Scientist: The target is a polymerase nucleotidyl transferase domain-containing protein from Cyanobacteriota, possibly just one domain of it, and the binder is an 83-residue minibinder.

The target sequence is MLPLLEQHQPAIAELCKQHGVDRLYVFGSVLRPDYRPGLSDLDFLVDFQPMSPVRKAHAFFGMRDALNHLLCADVDLVMLGAVRNPIIAREIAATRQQIYGA

The starting binder is NDEEELERAREELYRAVEEVLEDEELDDEEILRRLRRVLKRDFNPEAGRAVDKARHEFRQGFDFDDVIMELLIRLQQYLERNR

This is the structural model for those sequences.
């Protein structure tokens, strides 16, 4: 389930530093028994250090693409707090696992 | 090719938004009105609808910078799907 992320943790941390990421979480199917390597998307939540919205959007897509290349998987990146459906947001908050940051 | 066209469209989108944001004489509501006009005219009708959603969220009290960042994300994802 998480061995792929553990294998790449130093590189993920470096990407986070390079893109100004404050916190990075994983959530969704990668944390469940039904995860299918190579077929399931990898879902991440990201929060950035303070920066302008244009720079943050650049960092968002740069980070998505970098994770995609590093992990050889389709990466779905979501801004922390961008999930507005309260049922979905509560489930993500209860199940997410932090992989970078304080 | 499609990859170069997407990159050029993305750069044009970001530049257009940045130019409106740099106008220090506009308040946040005026910025969103200007963005609607510029993006709908110069890019596509979906951009106009995305700005309308951003304006709605701003009026509901969401932070302006978050609203702009989410707008950019929506529009770039649209460009990626429709290349």
């Amino acid at each position: 389930m998480l061995p792929l992320l553990e294998q790449h943790q130093p590189a993920i941390a470096e990407l986070c530093k390079q893109h100004g990421v404050d916190r990075l979480y994983v959530f969704g199917s990668v944390l469940r028994p039904d995860y299918r390597p190579g077929l399931s998307d990898l879902d991440f939540l990201v929060d950035f250090q303070p920066m302008s919205p244009v720079r943050k959007a650049h960092a968002f897509f740069g980070m998505r693409d970098a994770l995609n290349h590093l992990l050889c998987a389709d990466v779905d990146l979501v801004m922390l707090g961008a999930v507005r459906n309260p049922i979905i947001a509560r489930e993500i908050a209860a199940t997410r696992q932090q992989i970078y940051g304080a | 090719n499609d990859e170069e066209e997407l990159e050029r469209a993305r750069e044009e989108l970001y530049r257009a938004v940045e130019e409106v944001l740099e106008d220090e004489e506009l308040d946040d509501e005026e910025i969103l009105r200007r963005l609607r006009r510029v993006l709908k005219r110069d890019f596509n009708p979906e951009a106009g609808r995305a700005v309308d959603k951003a304006r709605h969220e701003f009026r509901q009290g969401f932070d302006f910078d978050d609203v702009i960042m989410e707008l950019l994300i929506r529009l770039q994802q649209y460009l990626e799907r429709n290349r």

What is the site like?

Colleague: It is mostly helical, made up of the target's P53, V54, K56, A57, H58, F60, F61, R64 and D65, with L77 and M79 on a strand and R84 in a loop. The binder meets it mainly through helices 1 and 4. Every structure and every effect on binding here is a computational prediction, with nothing measured.

Scientist: Take L35→I, in the binder's helix 2. The leucine has no lasting contact with the target. What happens?

Colleague: The substitution is predicted to be harmless, with no gain either, so leucine stays. Isoleucine also keeps clear of the target, and a similar hydrophobic side chain away from the interface probably changes little.

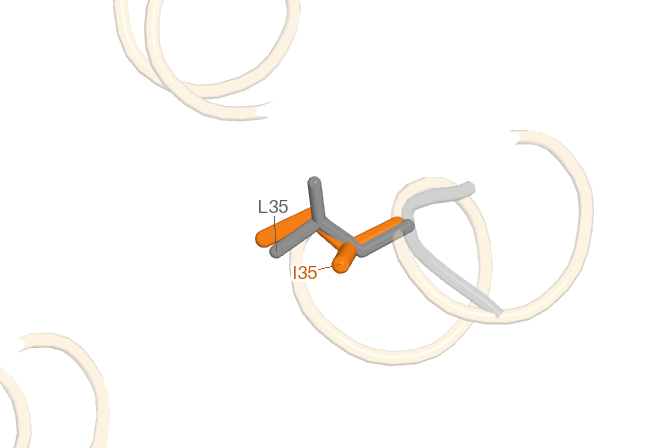
L35→I, with no target residue near enough to draw; close-ups show the old side chain in gray, the new one in orange and target residues in blue. Each close-up shows one of several predicted models, with close polar atoms joined by dashes; the discussion ignores those that don't recur across predictions.

Scientist: What about Q77→Y, in helix 4, where the glutamine lies against the target's F61?

Colleague: The predicted effect is positive, and this variant becomes the working design. Tyrosine keeps the contact with F61, while the binder's Y14 now also reaches target V54. An aromatic ring is plausibly a better partner for phenylalanine than a polar amide is.

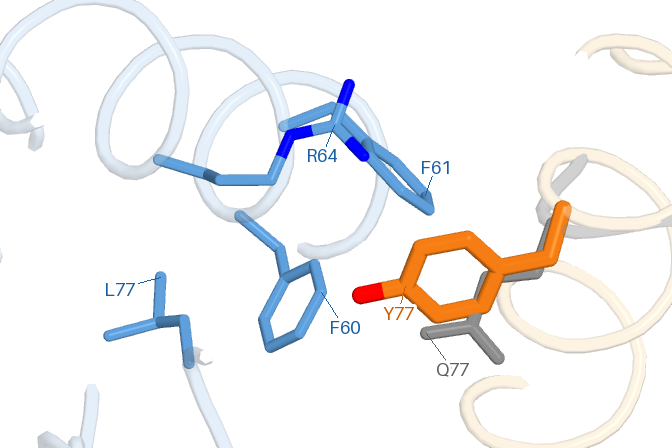
Q77→Y with the target's F60, F61, R64 and L77.

Scientist: The neighboring glutamine also rests on target F61. How does Q76→R fare?

Colleague: It is expected to reduce affinity sharply, so it is dropped. Arginine still touches F61 and forms a salt bridge with the target's D65, but it also brings positive charge close to the target's R64. That repulsion may outweigh the new pairing.

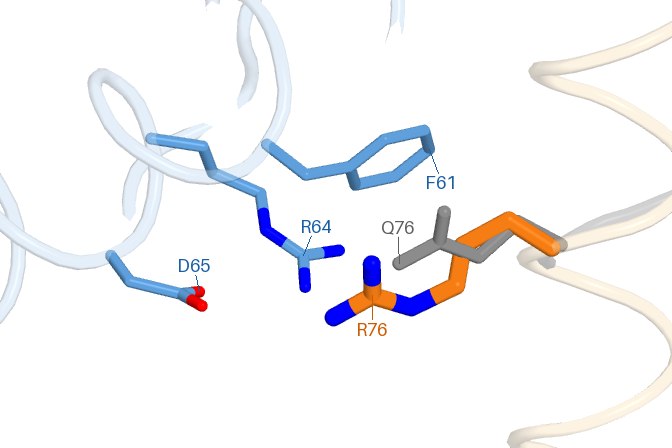
Q76→R with the target's F61, R64 and D65.

Scientist: And E11→P? That glutamate is in helix 1, with no consistent target contact.

Colleague: This one is predicted to be very harmful, and E11 remains. Proline makes no steady contact either, but binder Y14 loses target V54, and binder R74 comes near the like-charged target R84. Proline lacks the backbone NH that a helix needs for hydrogen bonding, so it likely distorts a helix that carries interface residues.

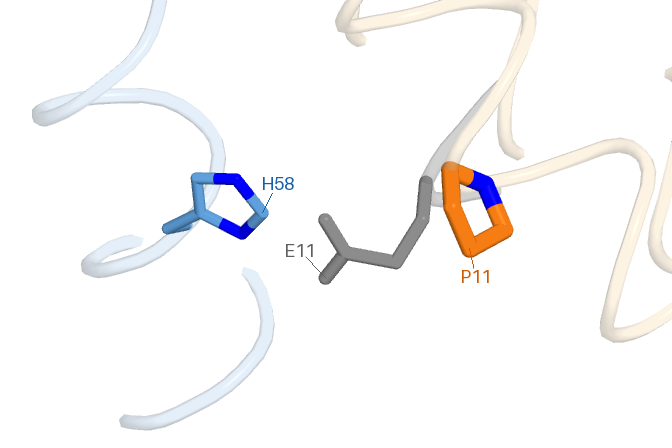
E11→P with the target's H58.

Scientist: Suppose the glutamine against target F61 changes by Q76→M.

Colleague: The predicted effect is neutral, and the working design keeps glutamine. Methionine sits against F61 too, and elsewhere binder R10 approaches the like-charged target R64. Apparently an uncharged side chain of similar length can do the job without the amide.

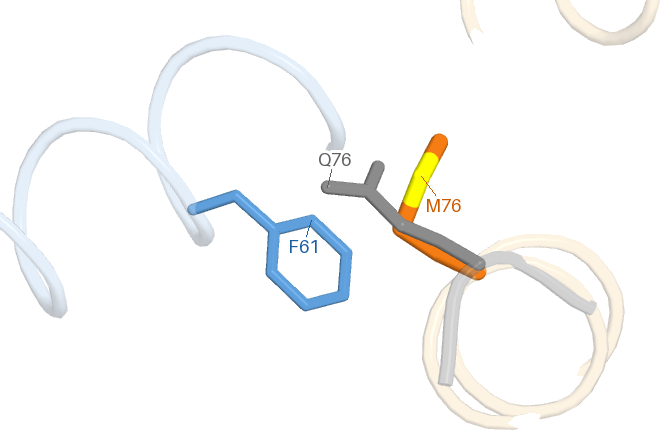
Q76→M with the target's F61.

Scientist: What does Q76→K do to that same glutamine contact with target F61?

Colleague: The predicted effect is strongly negative, and it is not kept. The binder no longer has a reliable modelled placement, so I can't describe new contacts. Still, lysine and arginine both fare badly where glutamine and methionine are tolerated, which suggests that positive charge is unwelcome at this position, near target R64.

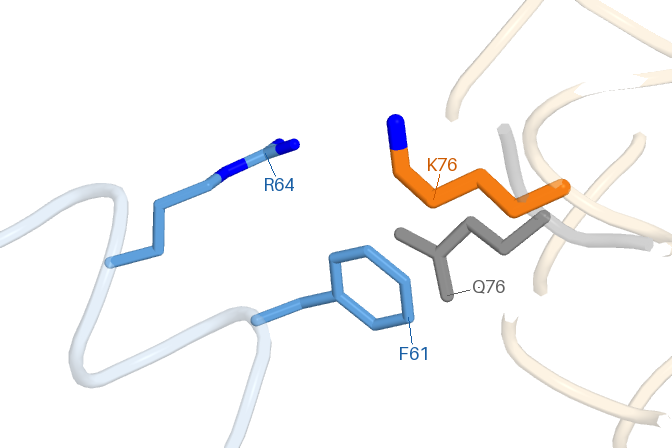
Q76→K with the target's F61 and R64.

Scientist: Consider Y14→F + F62→I. The tyrosine in helix 1 touches target V54, A57 and H58, and the phenylalanine, in a loop, leans on target R84.

Colleague: Together they are predicted to be harmless but no improvement, so neither is adopted. Binder F14 keeps target A57 and H58 and trades V54 for F61, while binder I62 still meets target R84. Neither the tyrosine hydroxyl nor the loop's ring seems essential, although opposing effects could cancel.

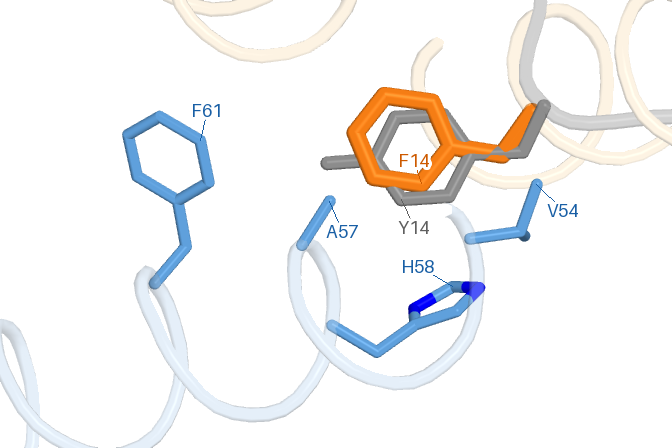
Y14→F with the target's V54, A57, H58 and F61.

Scientist: How about E11→D + Y14→L? The glutamate has no regular partner, and the tyrosine again starts against target V54, A57 and H58.

Colleague: The pair is expected to reduce affinity and is set aside. Aspartate only grazes target H58, and leucine retains V54 and H58 but loses A57. Binder R10 gains a salt bridge to target D65, close to target R64. Aspartate's poorer fit in helices or leucine's reduced coverage could be responsible; this variant can't separate them.

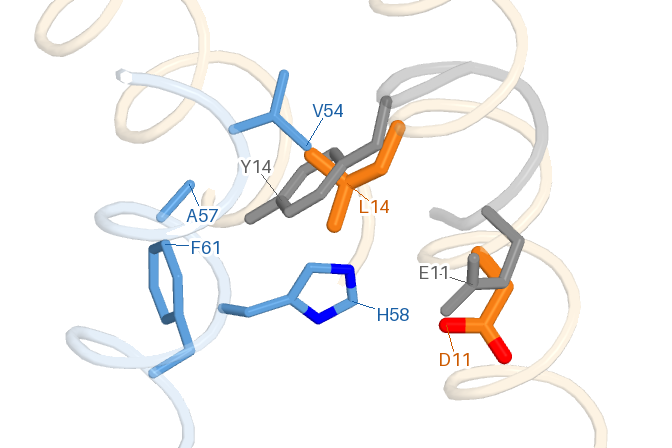
Y14→L + E11→D with the target's V54, A57, H58 and F61.

Scientist: What if that tyrosine, lying across target V54, A57 and H58, changes alone by Y14→E?

Colleague: That is predicted to be helpful, and E14 enters the working design. Glutamate gives up target A57 but stays against V54 and H58, and it hydrogen-bonds to H58. Binder R10 forms a salt bridge with target D65, again near R64, and binder M69 shifts from target F60 toward P53. The hydrogen bond is a plausible source of the gain, since the R10 bridge also appears in the previous variant, which fares worse.

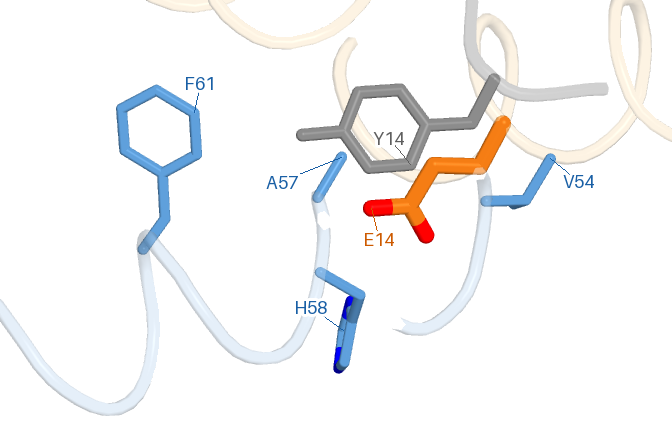
Y14→E with the target's V54, A57, H58 and F61.

Scientist: So binder R10, in helix 1, now pairs with target D65 while sitting near target R64. What comes of R10→Y?

Colleague: The predicted effect is negative, so arginine stays. Tyrosine merely brushes target A57, H58 and F61. Binder I73 also loses target A57, and binder Y77 loses target F60. Relief from the like charge apparently doesn't make up for the lost salt bridge and looser packing.

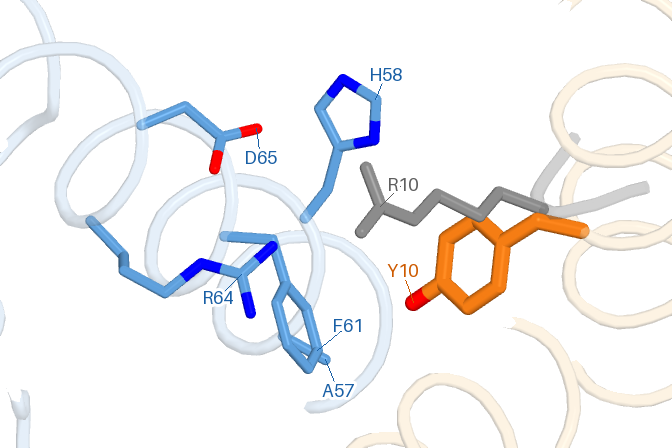
R10→Y with the target's A57, H58, F61, R64 and D65.

Scientist: Now L21→M + M69→F. The leucine in helix 1 just skims target P53 and V54, and the methionine in helix 4 contacts target P53, K56 and M79.

Colleague: This variant is expected to enhance affinity, and both substitutions are carried forward. Binder M21 settles against target P53. Binder F69 keeps the methionine's partners and adds target A57 and F60, although binder F62 largely lets go of target R84 and binder Y77 loses target F60. Fuller coverage of a mostly hydrophobic patch is the likely reason, but neither substitution can take the credit alone.

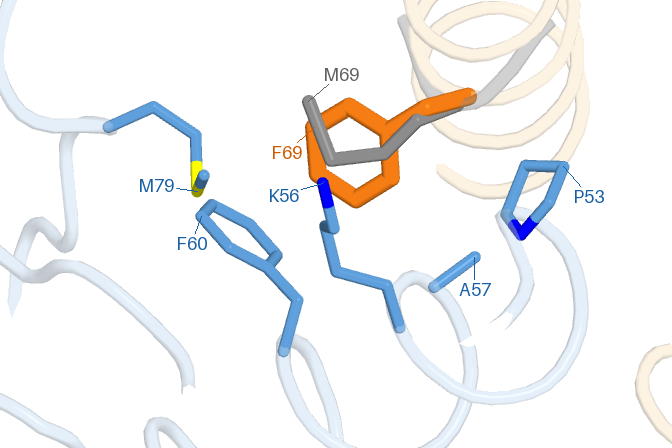
M69→F with the target's P53, K56, A57, F60 and M79.

Scientist: In helix 4, binder I73 nestles against target A57, F60 and F61. What does I73→V do?

Colleague: No real change in affinity is predicted, and isoleucine is retained. The shorter valine reaches only F61. Perhaps the loss matters little because binder F69 also covers A57 and F60.

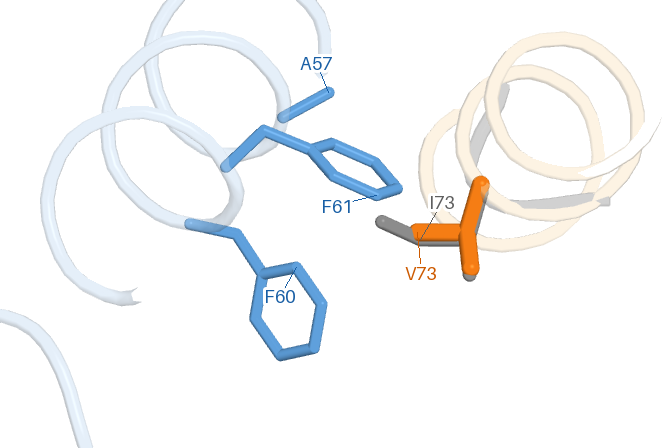
I73→V with the target's A57, F60 and F61.

Scientist: And E7→R, where the helix 1 glutamate makes only glancing contact with target H58?

Colleague: The charge reversal is predicted to be harmless, without benefit, so E7 stays. Arginine finds no stable partner on the target. The position seems too peripheral for its charge to count for much.

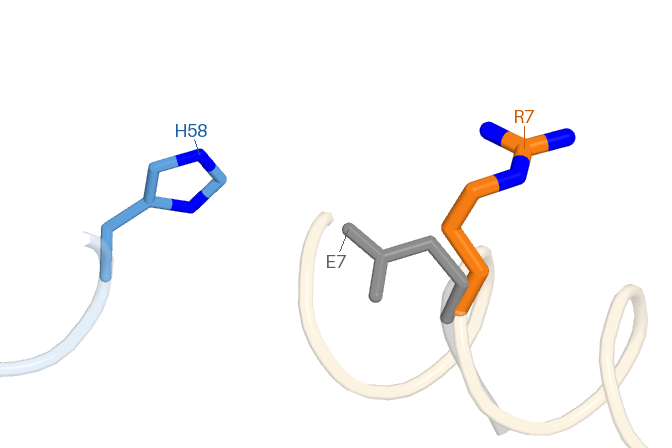
E7→R with the target's H58.

Scientist: Binder E14 touches target V54 and H58 and hydrogen-bonds to the histidine. How does E14→W turn out?

Colleague: It is predicted to be harmful and is not taken up. Tryptophan lies on target A57, H58 and F61, without the V54 contact or the glutamate's hydrogen bond. Binder R10 leaves target R64 and D65 to hydrogen-bond with H58, and binder I73 loses target A57. The bulky ring may disturb how its neighbors sit.

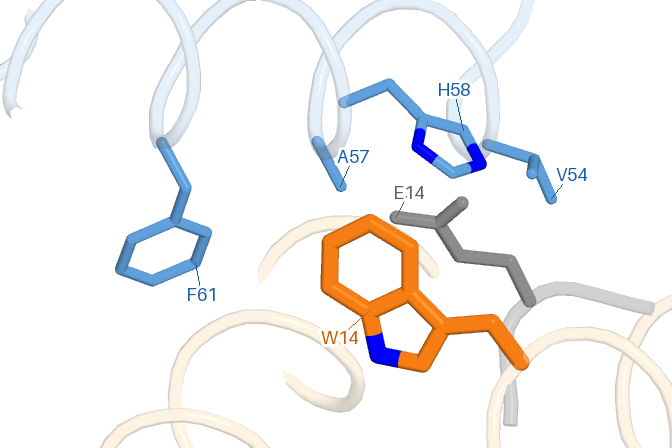
E14→W with the target's V54, A57, H58 and F61.

Scientist: Take E14→Y + L39→T. The glutamate has those same contacts with target V54 and H58, and the leucine, in helix 2, has no persistent target contact.

Colleague: A large drop in affinity is expected, so the working design stands. Tyrosine meets target A57 and H58 without the hydrogen bond, threonine stays off the target, and binder I73 loses target A57. Those changes hardly explain so large an effect. A small polar residue replacing leucine might weaken the binder's own core, but the two substitutions are confounded here.

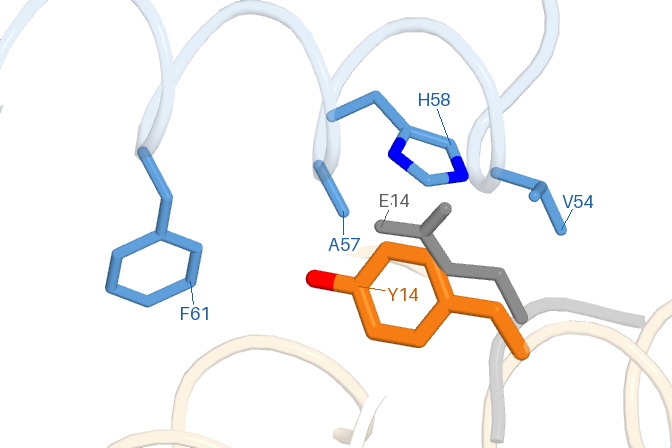
E14→Y with the target's V54, A57, H58 and F61.

Scientist: What about E7→R + F69→K? The glutamate grazes target H58, and the phenylalanine spans target P53, K56, A57, F60 and M79.

Colleague: The predicted effect is severely negative, and the variant is discarded. No dependable binding arrangement emerges, so there are no new contacts to read. Since E7→R alone is predicted to be harmless, F69→K is the likely cause. It would remove a broad hydrophobic contact and put positive charge beside target K56.

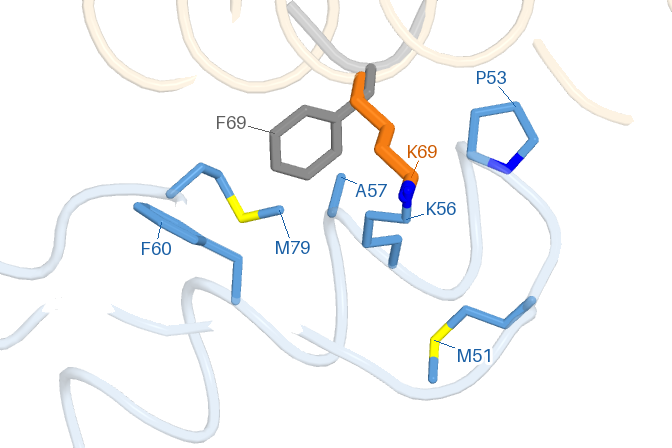
F69→K, laid onto the earlier design's pose, with the target's M51, P53, K56, A57, F60 and M79.

Scientist: Consider A9→K + E14→Y. The alanine in helix 1 has no steady partner on the target, while the glutamate touches V54 and hydrogen-bonds to H58 there.

Colleague: Predicted affinity is about unchanged, and neither is adopted. Lysine doesn't engage the target, tyrosine rests on target A57 and H58, and binder R10 loses both its bridge to target D65 and its closeness to R64. So the bridge and the E14 hydrogen bond look dispensable in this setting. That also casts suspicion on L39→T in the earlier pair, unless lysine is compensating here.

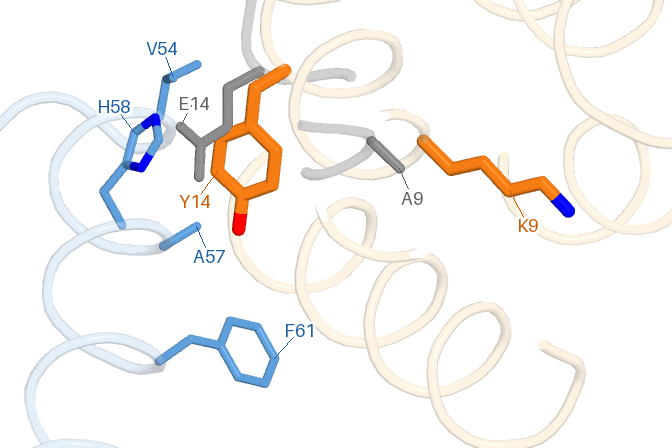
A9→K + E14→Y with the target's V54, A57, H58 and F61.

Scientist: The binder's loop residue F62 now only brushes target R84. What follows from F62→A?

Colleague: The predicted effect is negligible, and phenylalanine stays. Alanine has no lasting target contact, which suggests the ring contributes little at this stage.

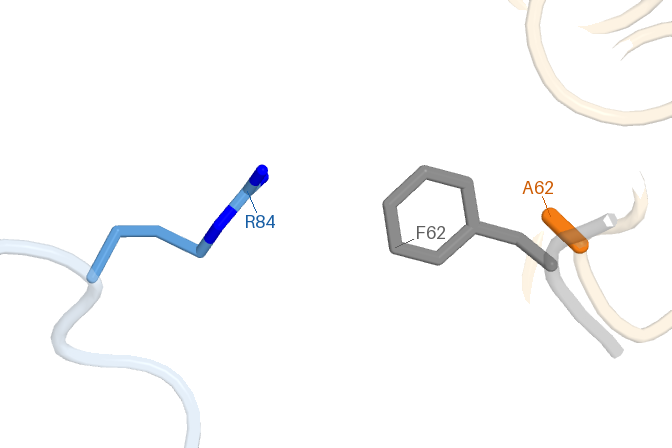
F62→A with the target's R84.

Scientist: And I68→V, in helix 4, where the isoleucine sits against target P53?

Colleague: That is predicted to be harmless, with no advantage, so isoleucine is kept. Valine still reaches P53, so a slightly smaller hydrophobic side chain seems sufficient.

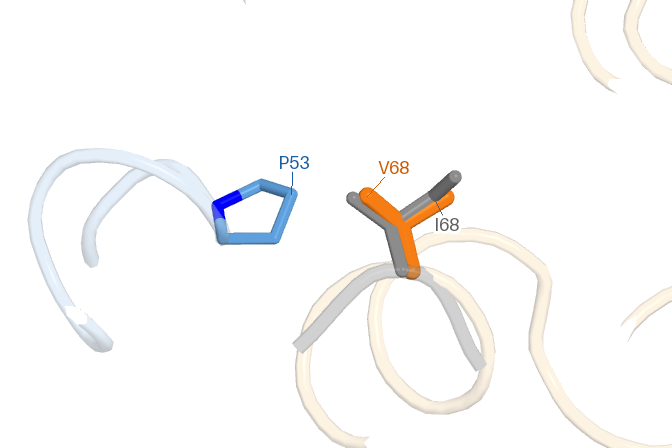
I68→V with the target's P53.

Scientist: Which design comes out best overall?

Colleague: The one carrying Y14→E + L21→M + M69→F + Q77→Y. It is predicted to bind far better than the start, with a confidently modelled interface.

Its sequence is NDEEELERAREELERAVEEVMEDEELDDEEILRRLRRVLKRDFNPEAGRAVDKARHEFRQGFDFDDVIFELLIRLQYYLERNR

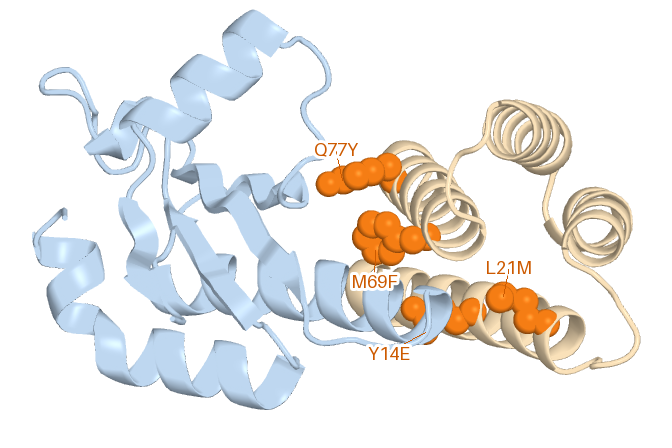
The whole final complex, with the target in pale blue, the binder in pale orange and side chains that differ from the start as orange spheres.

Scientist: What does this target want from a binder?

Colleague: The predictions favor hydrophobic coverage from helix 4. Binder F69 spans target P53, K56, A57, F60 and M79, supported by binder L72 on V54 and A57 and binder I73 on A57, F60 and F61. Binder M21, D65 and I68 surround target P53, and valine is tolerated at binder positions 68 and 73. Against target F61, the preference is for tyrosine at binder position 77 and an uncharged side chain, glutamine or methionine, at 76.

Around that patch, they favor glutamate at binder position 14, hydrogen-bonded to target H58, though tyrosine can serve in some settings. Binder E18 lies against target V54, binder R10 pairs with target D65, and binder E80 pairs with target R64. Binder positions 7 and 62 appear forgiving.

They disfavor positive charge at binder position 76 and very likely at 69, tryptophan at 14, tyrosine at 10, and proline at 11 within helix 1. More tentatively, they favor keeping binder L39 hydrophobic, since a residue that stays off the target may still support the fold that holds the interface together.